# A nanobody against the bacterial toxin Y4kP

The nanobody covers a surface of toxin Y4kP formed by an N-terminal strand and neighboring helices, where hydrophobic side chains lie among charged and polar ones.

Target sequence: MQVKWTAKAVADLQAIRRHIEQDKALAARKLVLRIIRLIEEDLTHQPGMGRPGRKQGTRELVISGTPYFVPYLVRGSQLVIIRVLHGAMQWPAEPGNVEG

Starting nanobody: QVKLEESGGGLVQAGRSLRLSCAASEHISSLFRMGWFRQAPGKERESVAVIIIFLDITSYADSVKGRFTISRDNAKKTLYLQMNSLKPEDTAVYYCAAIDPDNTTKWSWGQGTQVTVSS

Predicted structure:
Amino acid sequence: MQVKWTAKAVADLQAIRRHIEQDKALAARKLVLRIIRLIEEDLTHQPGMGRPGRKQGTRELVISGTPYFVPYLVRGSQLVIIRVLHGAMQWPAEPGNVEG
Amino acid sequence: QVKLEESGGGLVQAGRSLRLSCAASEHISSLFRMGWFRQAPGKERESVAVIIIFLDITSYADSVKGRFTISRDNAKKTLYLQMNSLKPEDTAVYYCAAIDPDNTTKWSWGQGTQVTVSS
């Protein structure tokens, strides 16, 4: 399958890399490389391996042993990587059901 | 589609150095990965050095680790491979390659530049 990373997903990977303190720099490097490998090597062969996503029409790949998950969608022969999020982050953005 | 043009190959004595250049048609900062690959006669193309551009993470084949250095100049849209302590086993056609974020499972390739290391 082809893999497309959104600009936001690329920025999320950068943020993970930057957020990690100096004494954890090796762990950050390993994490971002692992996420990329799982998507390019595993998810492309099993696009259904993620769980049904919180946002309708998406799926979520949970990164085992970490608090991170990856919302994605399958569009024909293309995997679209939407974000790379820490589990404490809001996702999806509030649909407005509290206000309207 | 990014276009890539390698230069700097040639004939060189073992133990000496050579620097390859790869001119890209796009800003390197917009790419997902770039790298150098090589193909020796009768062998499959193998990765030599790869950089994940937006993370500034590099990896090297074991056979070149400590001798080769990948680098870039974003202003010149150019990727480099500094090859030190060259050995006859480094003889190959060297290819520049790039991946953009719209399809990270597919490399775009340059034409290749020949490097021949004589003993």
């Amino acid at each position: 399958m082809q893999v497309k990373w959104t600009a936001k997903a690329v920025a999320d990977l950068q943020a993970i890399r930057r957020h990690i303190e100096q004494d954890k720099a090796l762990a950050a490097r390993k994490l971002v490389l692992r996420i990329i490998r799982l998507i390019e090597e595993d998810l492309t062969h099993q696009p259904g391996m993620g769980r049904p996503g919180r946002k309708q029409g998406t799926r979520e790949l949970v990164i085992s042993g970490t608090p991170y998950f990856v919302p994605y969608l399958v569009r024909g022969s293309q995997l679209v990587i939407i974000r790379v999020l820490h589990g404490a982050m809001q996702w999806p953005a509030e649909p407005g059901n509290v206000e309207g | 589609q990014v276009k890539l043009e390698e230069s700097g190959g040639g004939l060189v004595q073992a133990g000496r150095s050579l620097r390859l250049s790869c001119a890209a048609s796009e800003h390197i900062s917009s790419l997902f990965r770039m790298g150098w690959f090589r193909q020796a006669p009768g062998k499959e193309r193998e990765s030599v050095a790869v950089i994940i551009i937006f993370l500034d993470i590099t990896s090297y084949a074991d056979s070149v680790k400590g001798r080769f250095t990948i680098s870039r100049d974003n202003a010149k849209k150019t990727l480099y491979l500094q090859m030190n302590s060259l050995k006859p086993e480094d003889t190959a056609v060297y290819y520049c390659a790039a991946i953009d974020p719209d399809n990270t499972t597919k490399w775009s390739w340059g034409q290749g530049t020949q490097v021949t290391v004589s003993s």

Numbering runs sequentially along each chain, not by an antibody scheme. Initially, the binder's CDR1 meets target Trp5 and Glu40, CDR2 lies against the helices, and CDR3 pairs with the strand. Each variant mutates the parent sequence, meaning the best binder design so far. All structures, and all judgments that binding rises, falls or holds, are computed rather than measured.

## 1. Ile57 to Arg and Thr105 to Trp

Ile57 to Arg and Thr105 to Trp are evaluated together, and the prediction is strongly unfavorable. In the parent, Ile57 rests against target Arg17, Arg29 and Leu33, while Thr105 touches target Val3 and hydrogen-bonds to the Met1 backbone. The variant cannot be placed reliably. Charge repulsion at 57 or crowding at 105 could be responsible.

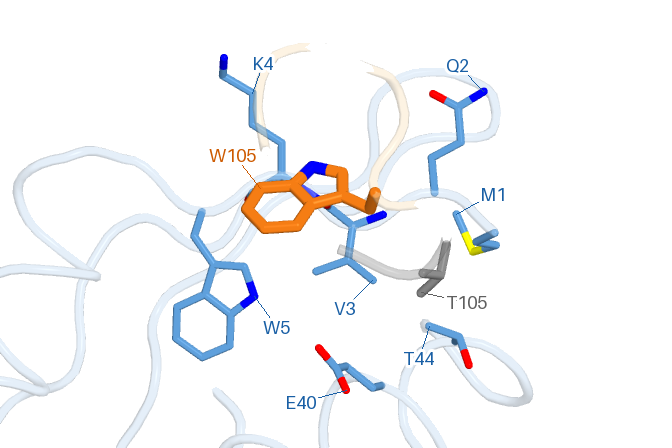
Thr105 to Trp overlaid on the parent pose, with the old side chain gray, the new one orange, and target residues including Met1, Val3 and Trp5 blue. These views use one predicted model apiece and draw its polar contacts as dashes; a bond that most other predictions lack is treated as absent in the text.

## 2. Thr105 to Ser

When Thr105 to Ser is introduced alone, predicted binding declines. No dependable pose emerges. Serine keeps a hydroxyl but lacks threonine's methyl group, which suggests that nonpolar contact with target Val3 matters.

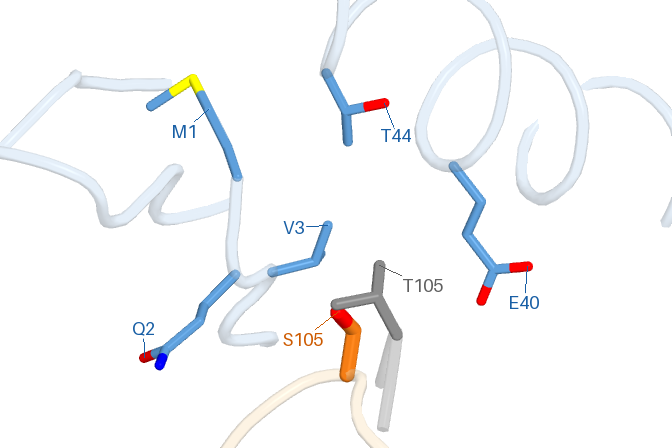
Thr105 to Ser near target Met1, Gln2 and Val3.

## 3. Phe54 to Pro

After Phe54 to Pro, the nanobody is expected to bind far more loosely. Phe54 lies against target Val10, Leu13 and Gln14, and its backbone hydrogen-bonds to Gln14. The variant's placement is uncertain, but proline removes the aromatic ring and constrains the backbone, and either could disrupt CDR2.

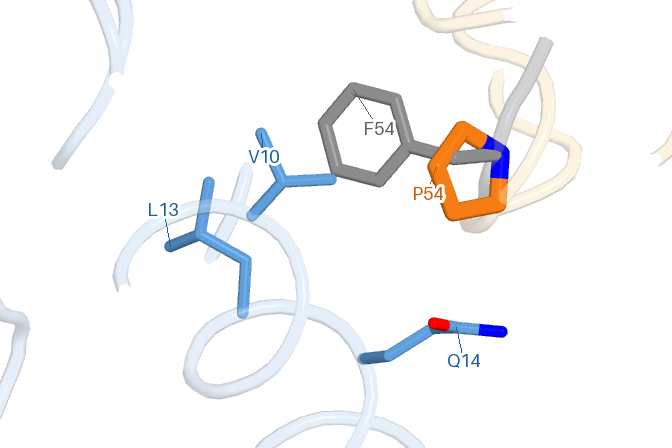
Phe54 to Pro beside target Val10, Leu13 and Gln14.

## 4. Ile28 to Leu

For Ile28 to Leu, the computed effect on binding is about neutral. Neither side chain at this CDR1 position makes lasting contact with the target, so exchanging the isomers plausibly changes little. The parent sequence keeps Ile28.

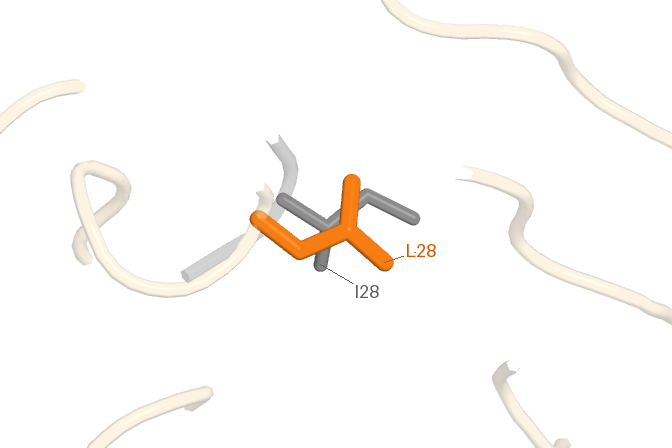
Ile28 to Leu, with no target residue close enough to draw.

## 5. Leu55 to Trp and Asp102 to Ser

When Leu55 to Trp and Asp102 to Ser enter the parent sequence, predicted binding improves, and both are carried forward. Trp55 retains leucine's contacts with target Leu13, Gln14, Arg17 and Val32, extends to Ala28 and Arg29, and forms a backbone hydrogen bond to Arg29. Ser102 gives up the salt bridge to target Lys4 and finds no stable partner.

The pose shifts. Binder Phe32 reaches target Val10, binder Ile52 reaches target Ile36, and the backbone of binder Asp56 bonds to target Arg29. Binder Phe54 loses target Val10, Leu13 and its bond to Gln14. The broad indole probably fills the space between the helices better, although neither mutation is tested alone.

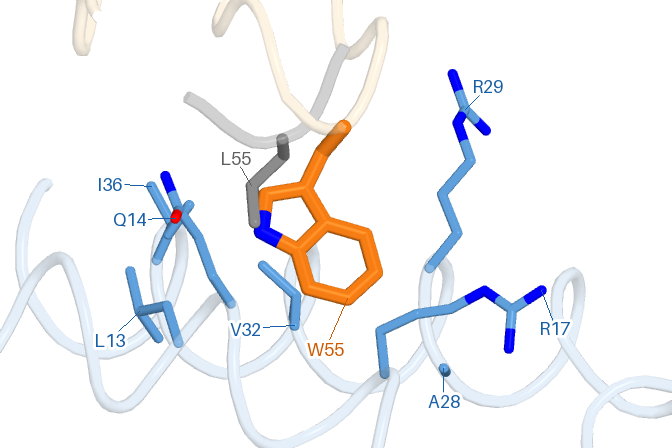
Leu55 to Trp among target Leu13, Arg17, Arg29 and Val32.

## 6. Trp55 to Asn

After Trp55 to Asn, modelled binding is much weaker. The parent's indole spans both target helices, from Leu13 to Val32, whereas the variant has no trustworthy pose. A small polar amide presumably cannot replace that nonpolar surface.

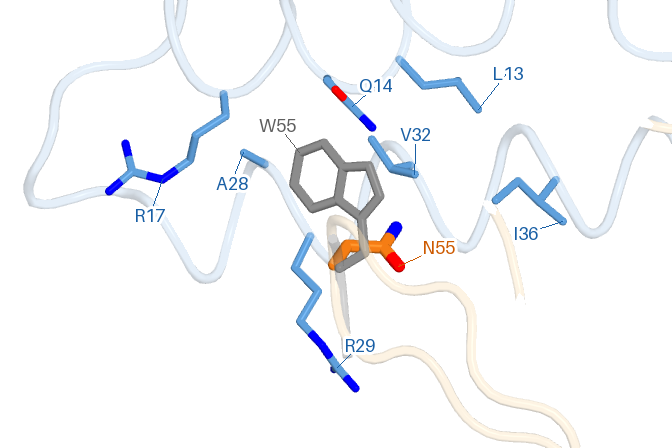
Trp55 to Asn overlaid on the parent pose, with target Leu13, Arg17 and Val32.

## 7. Trp55 to Ile and Ile99 to Lys

Trp55 to Ile with Ile99 to Lys receives an unfavorable prediction. Ile55 reaches only target Arg17 and Val32. Lys99 grazes target Glu40, where Ile99 had no lasting contact. In the shifted pose, binder Phe54 regains target Val10 and Leu13, but binder Asp56 and Thr104 lose hydrogen bonds. Reduced packing at 55 is a likely cause, though the lysine may contribute.

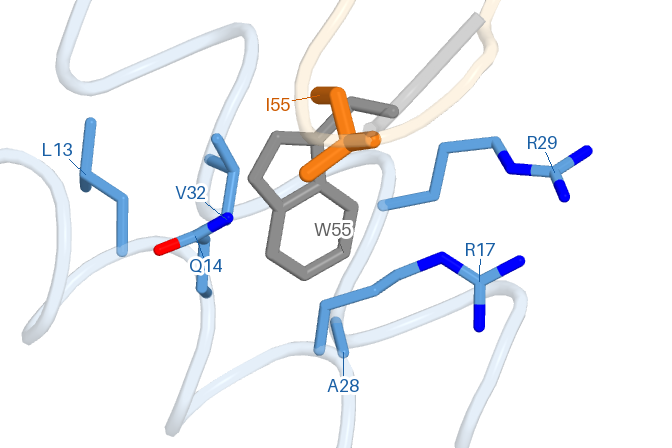
Trp55 to Ile among target Leu13, Arg17, Arg29 and Val32.

## 8. Phe32 to Val

When Phe32 to Val is introduced, predicted binding falls sharply. The parent's ring sits against target Trp5 and Val10, and no reliable complex is found without it. Valine is hydrophobic but probably too short to bridge these residues.

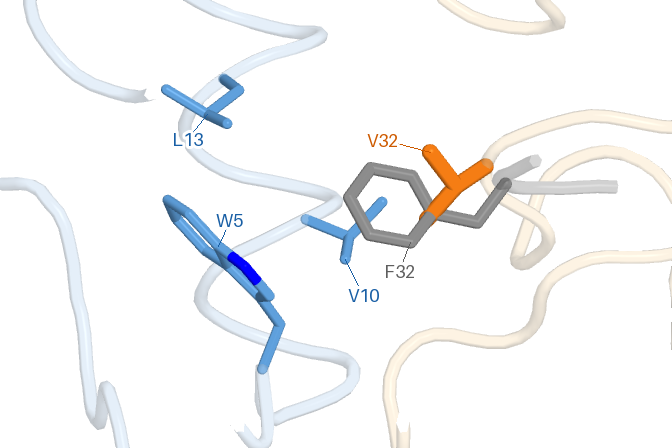
Phe32 to Val near target Trp5, Val10 and Leu13.

## 9. Phe54 to Asn and Thr104 to Val

After Phe54 to Asn and Thr104 to Val, the expected hold on the target is far looser. Phe54 now contacts target Gln14 and Arg17, while Thr104 leans on target Trp5 and hydrogen-bonds to its backbone. The variant's pose is unresolved, and the effect of losing the ring cannot be separated from that of losing the hydroxyl.

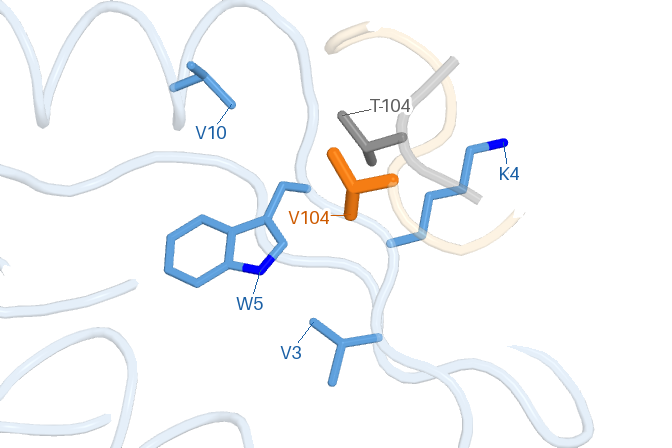
Thr104 to Val beside target Val3, Lys4 and Trp5.

## 10. Asp56 to His and Pro101 to Arg

Asp56 to His and Pro101 to Arg are assessed together, and the computed call is unfavorable. His56 preserves the backbone bond to target Arg29. Arg101 keeps proline's contact with target Val10 and adds a hydrogen bond to Gln14, while binder Thr105 gains a backbone bond to target Gln2. These contacts do not explain the decline.

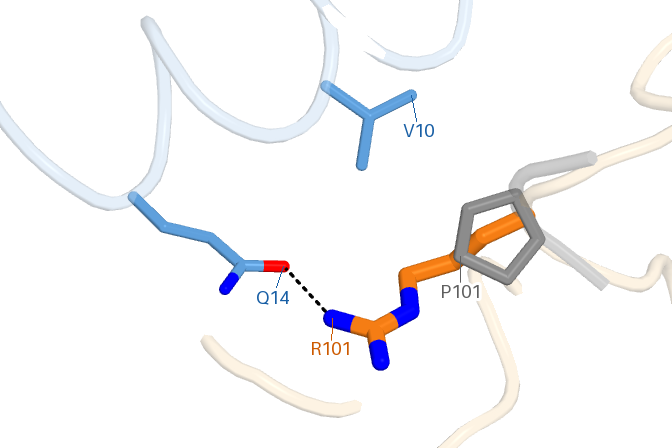
Pro101 to Arg with target Val10 and Gln14.

## 11. Pro101 to Leu

With Pro101 to Leu in the parent sequence, predicted binding drops steeply. Pro101 touches target Val10, and the leucine variant cannot be positioned with confidence. Since both variants lacking this proline fare worse, its ring may hold CDR3 in a useful shape.

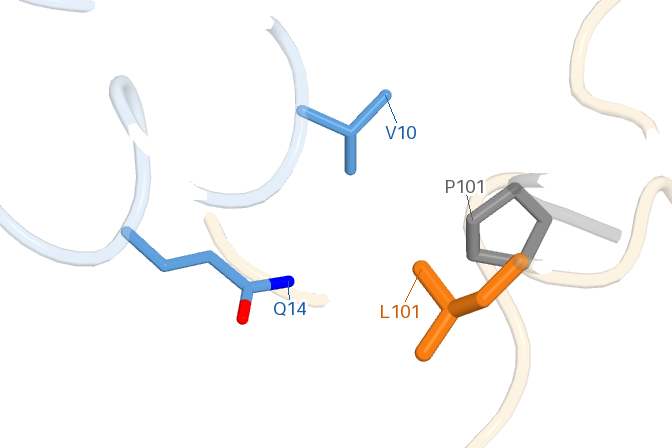
Pro101 to Leu overlaid on the parent pose, with target Val10 and Gln14.

## 12. Phe54 to Leu and Asp56 to Leu

After Phe54 to Leu and Asp56 to Leu, the nanobody is predicted to bind much more weakly. In the parent, Phe54 meets target Gln14 and Arg17, and Asp56 bonds through its backbone to target Arg29. No clear pose survives. Losing either the aromatic ring or a negative charge near these arginines might be responsible.

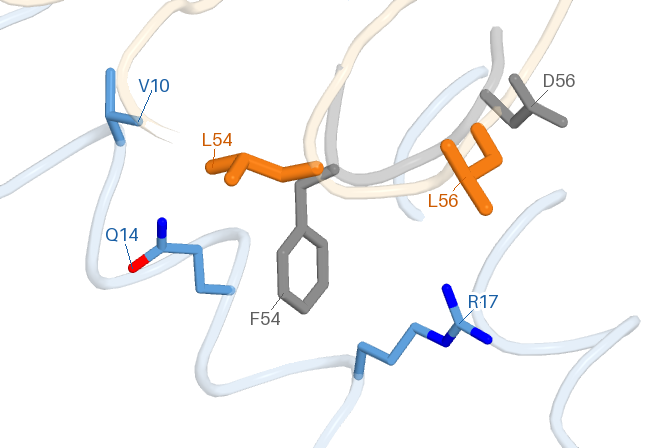
Phe54 to Leu and Asp56 to Leu near target Val10, Gln14 and Arg17.

## 13. Arg33 to Tyr

For Arg33 to Tyr, the computed verdict is strongly unfavorable. Arg33 forms a salt bridge with target Glu40, which neutral tyrosine cannot reproduce. The variant lacks a dependable pose, suggesting that this charge pair helps anchor CDR1.

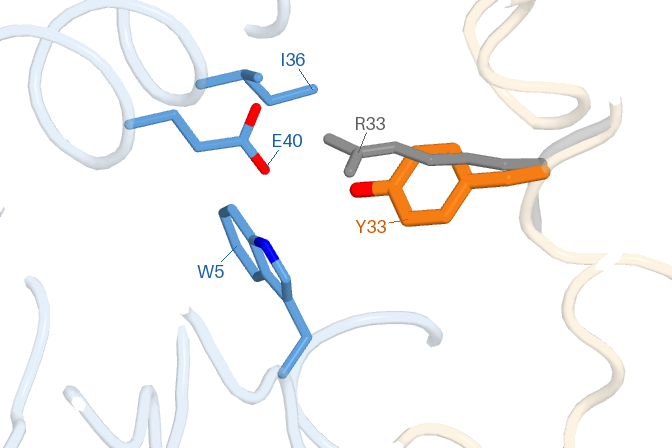
Arg33 to Tyr overlaid on the parent pose, with target Trp5, Ile36 and Glu40.

## 14. Ile57 to Met

When Ile57 to Met is introduced, modelled binding declines greatly. Ile57 rests on target Arg29 and Leu33, whereas the variant's placement is uncertain. Methionine is also nonpolar but is unbranched and flexible, so isoleucine's compact shape may be what suits this site.

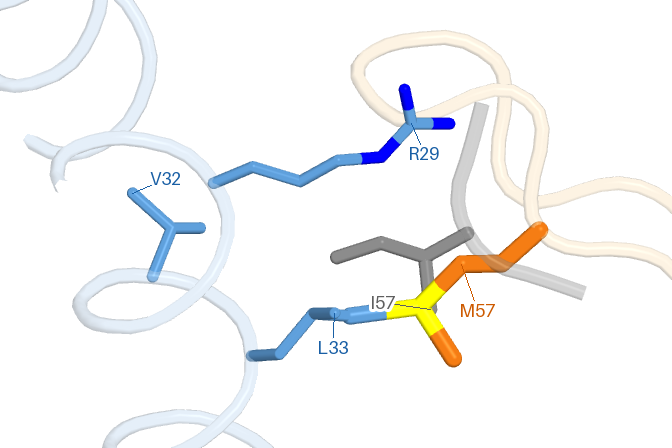
Ile57 to Met beside target Arg29, Val32 and Leu33.

## 15. Ile52 to Tyr

After Ile52 to Tyr, the nanobody is expected to bind more tightly, and Tyr52 joins the parent sequence. Isoleucine touches only target Ile36, while tyrosine covers Leu33 as well.

The pose also adjusts. Binder Trp55 gains packing against target Trp5 and loses it against Arg17. Binder Phe54 recovers target Val10 and trades packing on Gln14 for a backbone hydrogen bond, while binder Phe32 leaves Val10. The benefit may come from wider hydrophobic coverage, this resettling, or both.

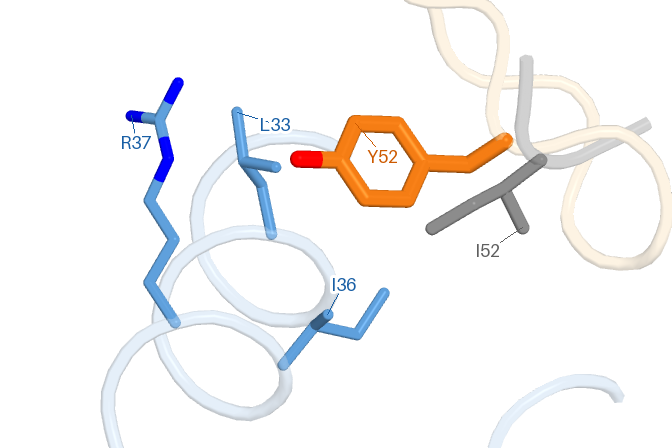
Ile52 to Tyr with target Leu33, Ile36 and Arg37.

## 16. Arg33 to Tyr in the Tyr52 parent

Arg33 to Tyr is evaluated in the new parent sequence, and the prediction is again strongly unfavorable. The mutation removes the salt bridge to target Glu40 and leaves no convincing pose. The added packing in CDR2 apparently cannot compensate.

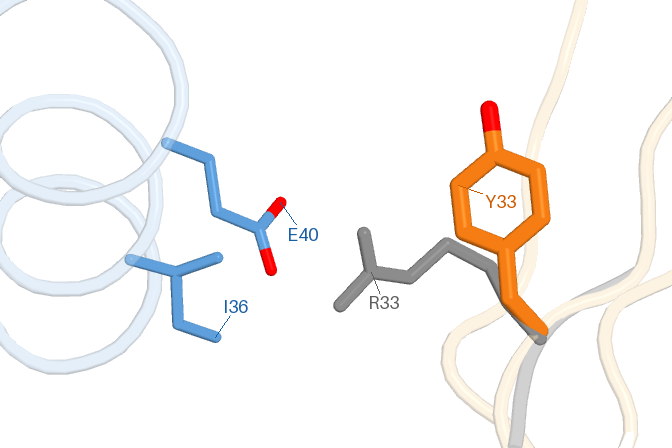
Arg33 to Tyr overlaid on the parent pose, with target Ile36 and Glu40.

## 17. Trp55 to Ile

When Trp55 to Ile is introduced alone, predicted binding falls heavily. Trp55 now nestles among target Trp5, Val10, Leu13, Gln14, Val32 and Ile36. Its indole hydrogen-bonds to the Val10 backbone, and its own backbone bonds to target Arg17. Isoleucine has neither the bulk nor the ring NH, which probably explains why the variant finds no reliable seat.

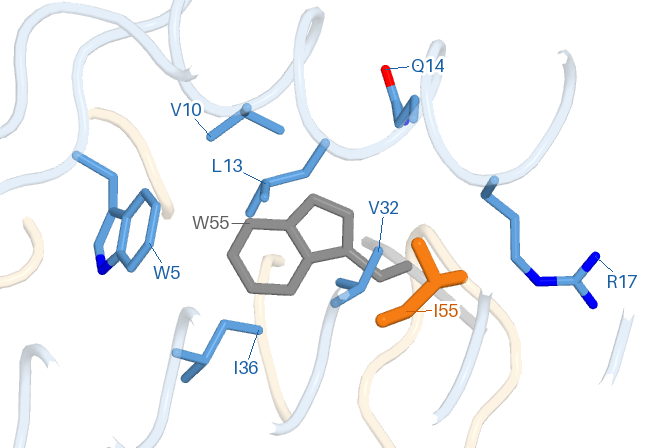
Trp55 to Ile among target Trp5, Val10, Leu13, Val32 and Ile36.

## 18. Phe32 to Leu

After Phe32 to Leu, computed binding is far looser. Phe32 presses against target Trp5, but Leu32 only brushes Trp5 and Glu40, and binder Ser59 loses its hydrogen bond to target Arg37. Together with the valine result, this suggests that position 32 needs the reach or flat face of an aromatic ring.

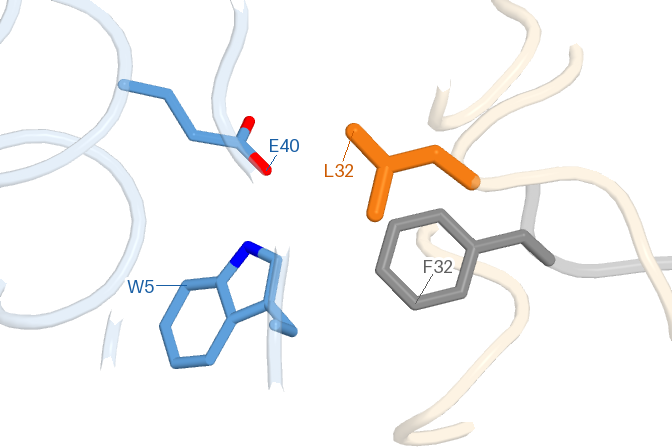
Phe32 to Leu near target Trp5 and Glu40.

## 19. Thr105 to Ile

For Thr105 to Ile, the predicted effect is favorable, and the mutation is kept. Thr105 contacts target Gln2 and Val3 in this parent. Ile105 lies against target Val3, Trp5 and Glu40 and pairs backbone to backbone with Val3. Binder Phe32 regains target Val10, while binder Thr104 loses a hydrogen bond to target Val3 and picks up contact with Gln2. Isoleucine keeps threonine's branching and adds nonpolar surface, a plausible advantage that also fits the decline with serine.

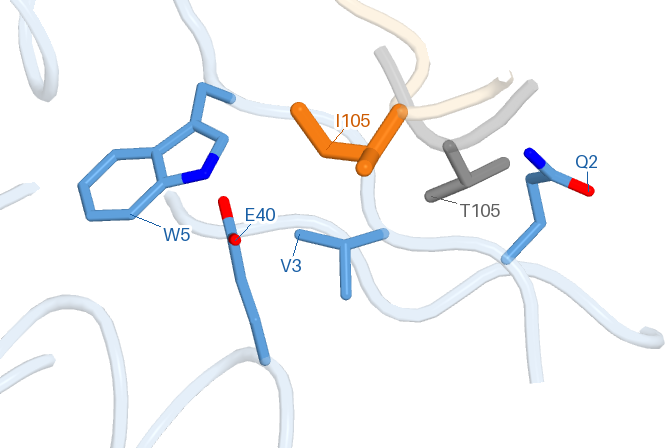
Thr105 to Ile beside target Gln2, Val3, Trp5 and Glu40.

## The final design and what Y4kP favors

The best design is variant 19, which carries Ile52 to Tyr, Leu55 to Trp, Asp102 to Ser and Thr105 to Ile. It is predicted to bind far better than the starting nanobody, and its interface is modelled with confidence.

Final sequence: QVKLEESGGGLVQAGRSLRLSCAASEHISSLFRMGWFRQAPGKERESVAVIYIFWDITSYADSVKGRFTISRDNAKKTLYLQMNSLKPEDTAVYYCAAIDPSNTIKWSWGQGTQVTVSS

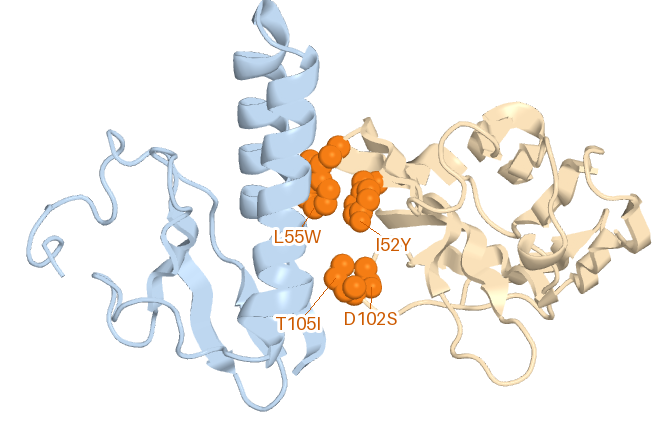
The final complex, with the target pale blue, the binder pale orange, and side chains that differ from the start as orange spheres.

Against the target's helices, the predictions favor large aromatics in CDR2: Trp55 in the hydrophobic patch around target Trp5, Leu13 and Val32, and Tyr52 over target Leu33 and Ile36. Beside them, they favor keeping binder Phe54 and the branched Ile57. In CDR1, they favor aromatic Phe32 against target Trp5 and positively charged Arg33 opposite target Glu40. Along the target's strand, binder Asn103 and Ile105 supply backbone pairing, with a branched nonpolar side chain preferred at 105 and proline retained at 101. The salt bridge to target Lys4 appears dispensable, at least alongside binder Trp55.

The predictions argue against shrinking the binder's interface aromatics, removing the charge at 33, or assuming that one hydrophobic side chain can stand in for another of a different shape.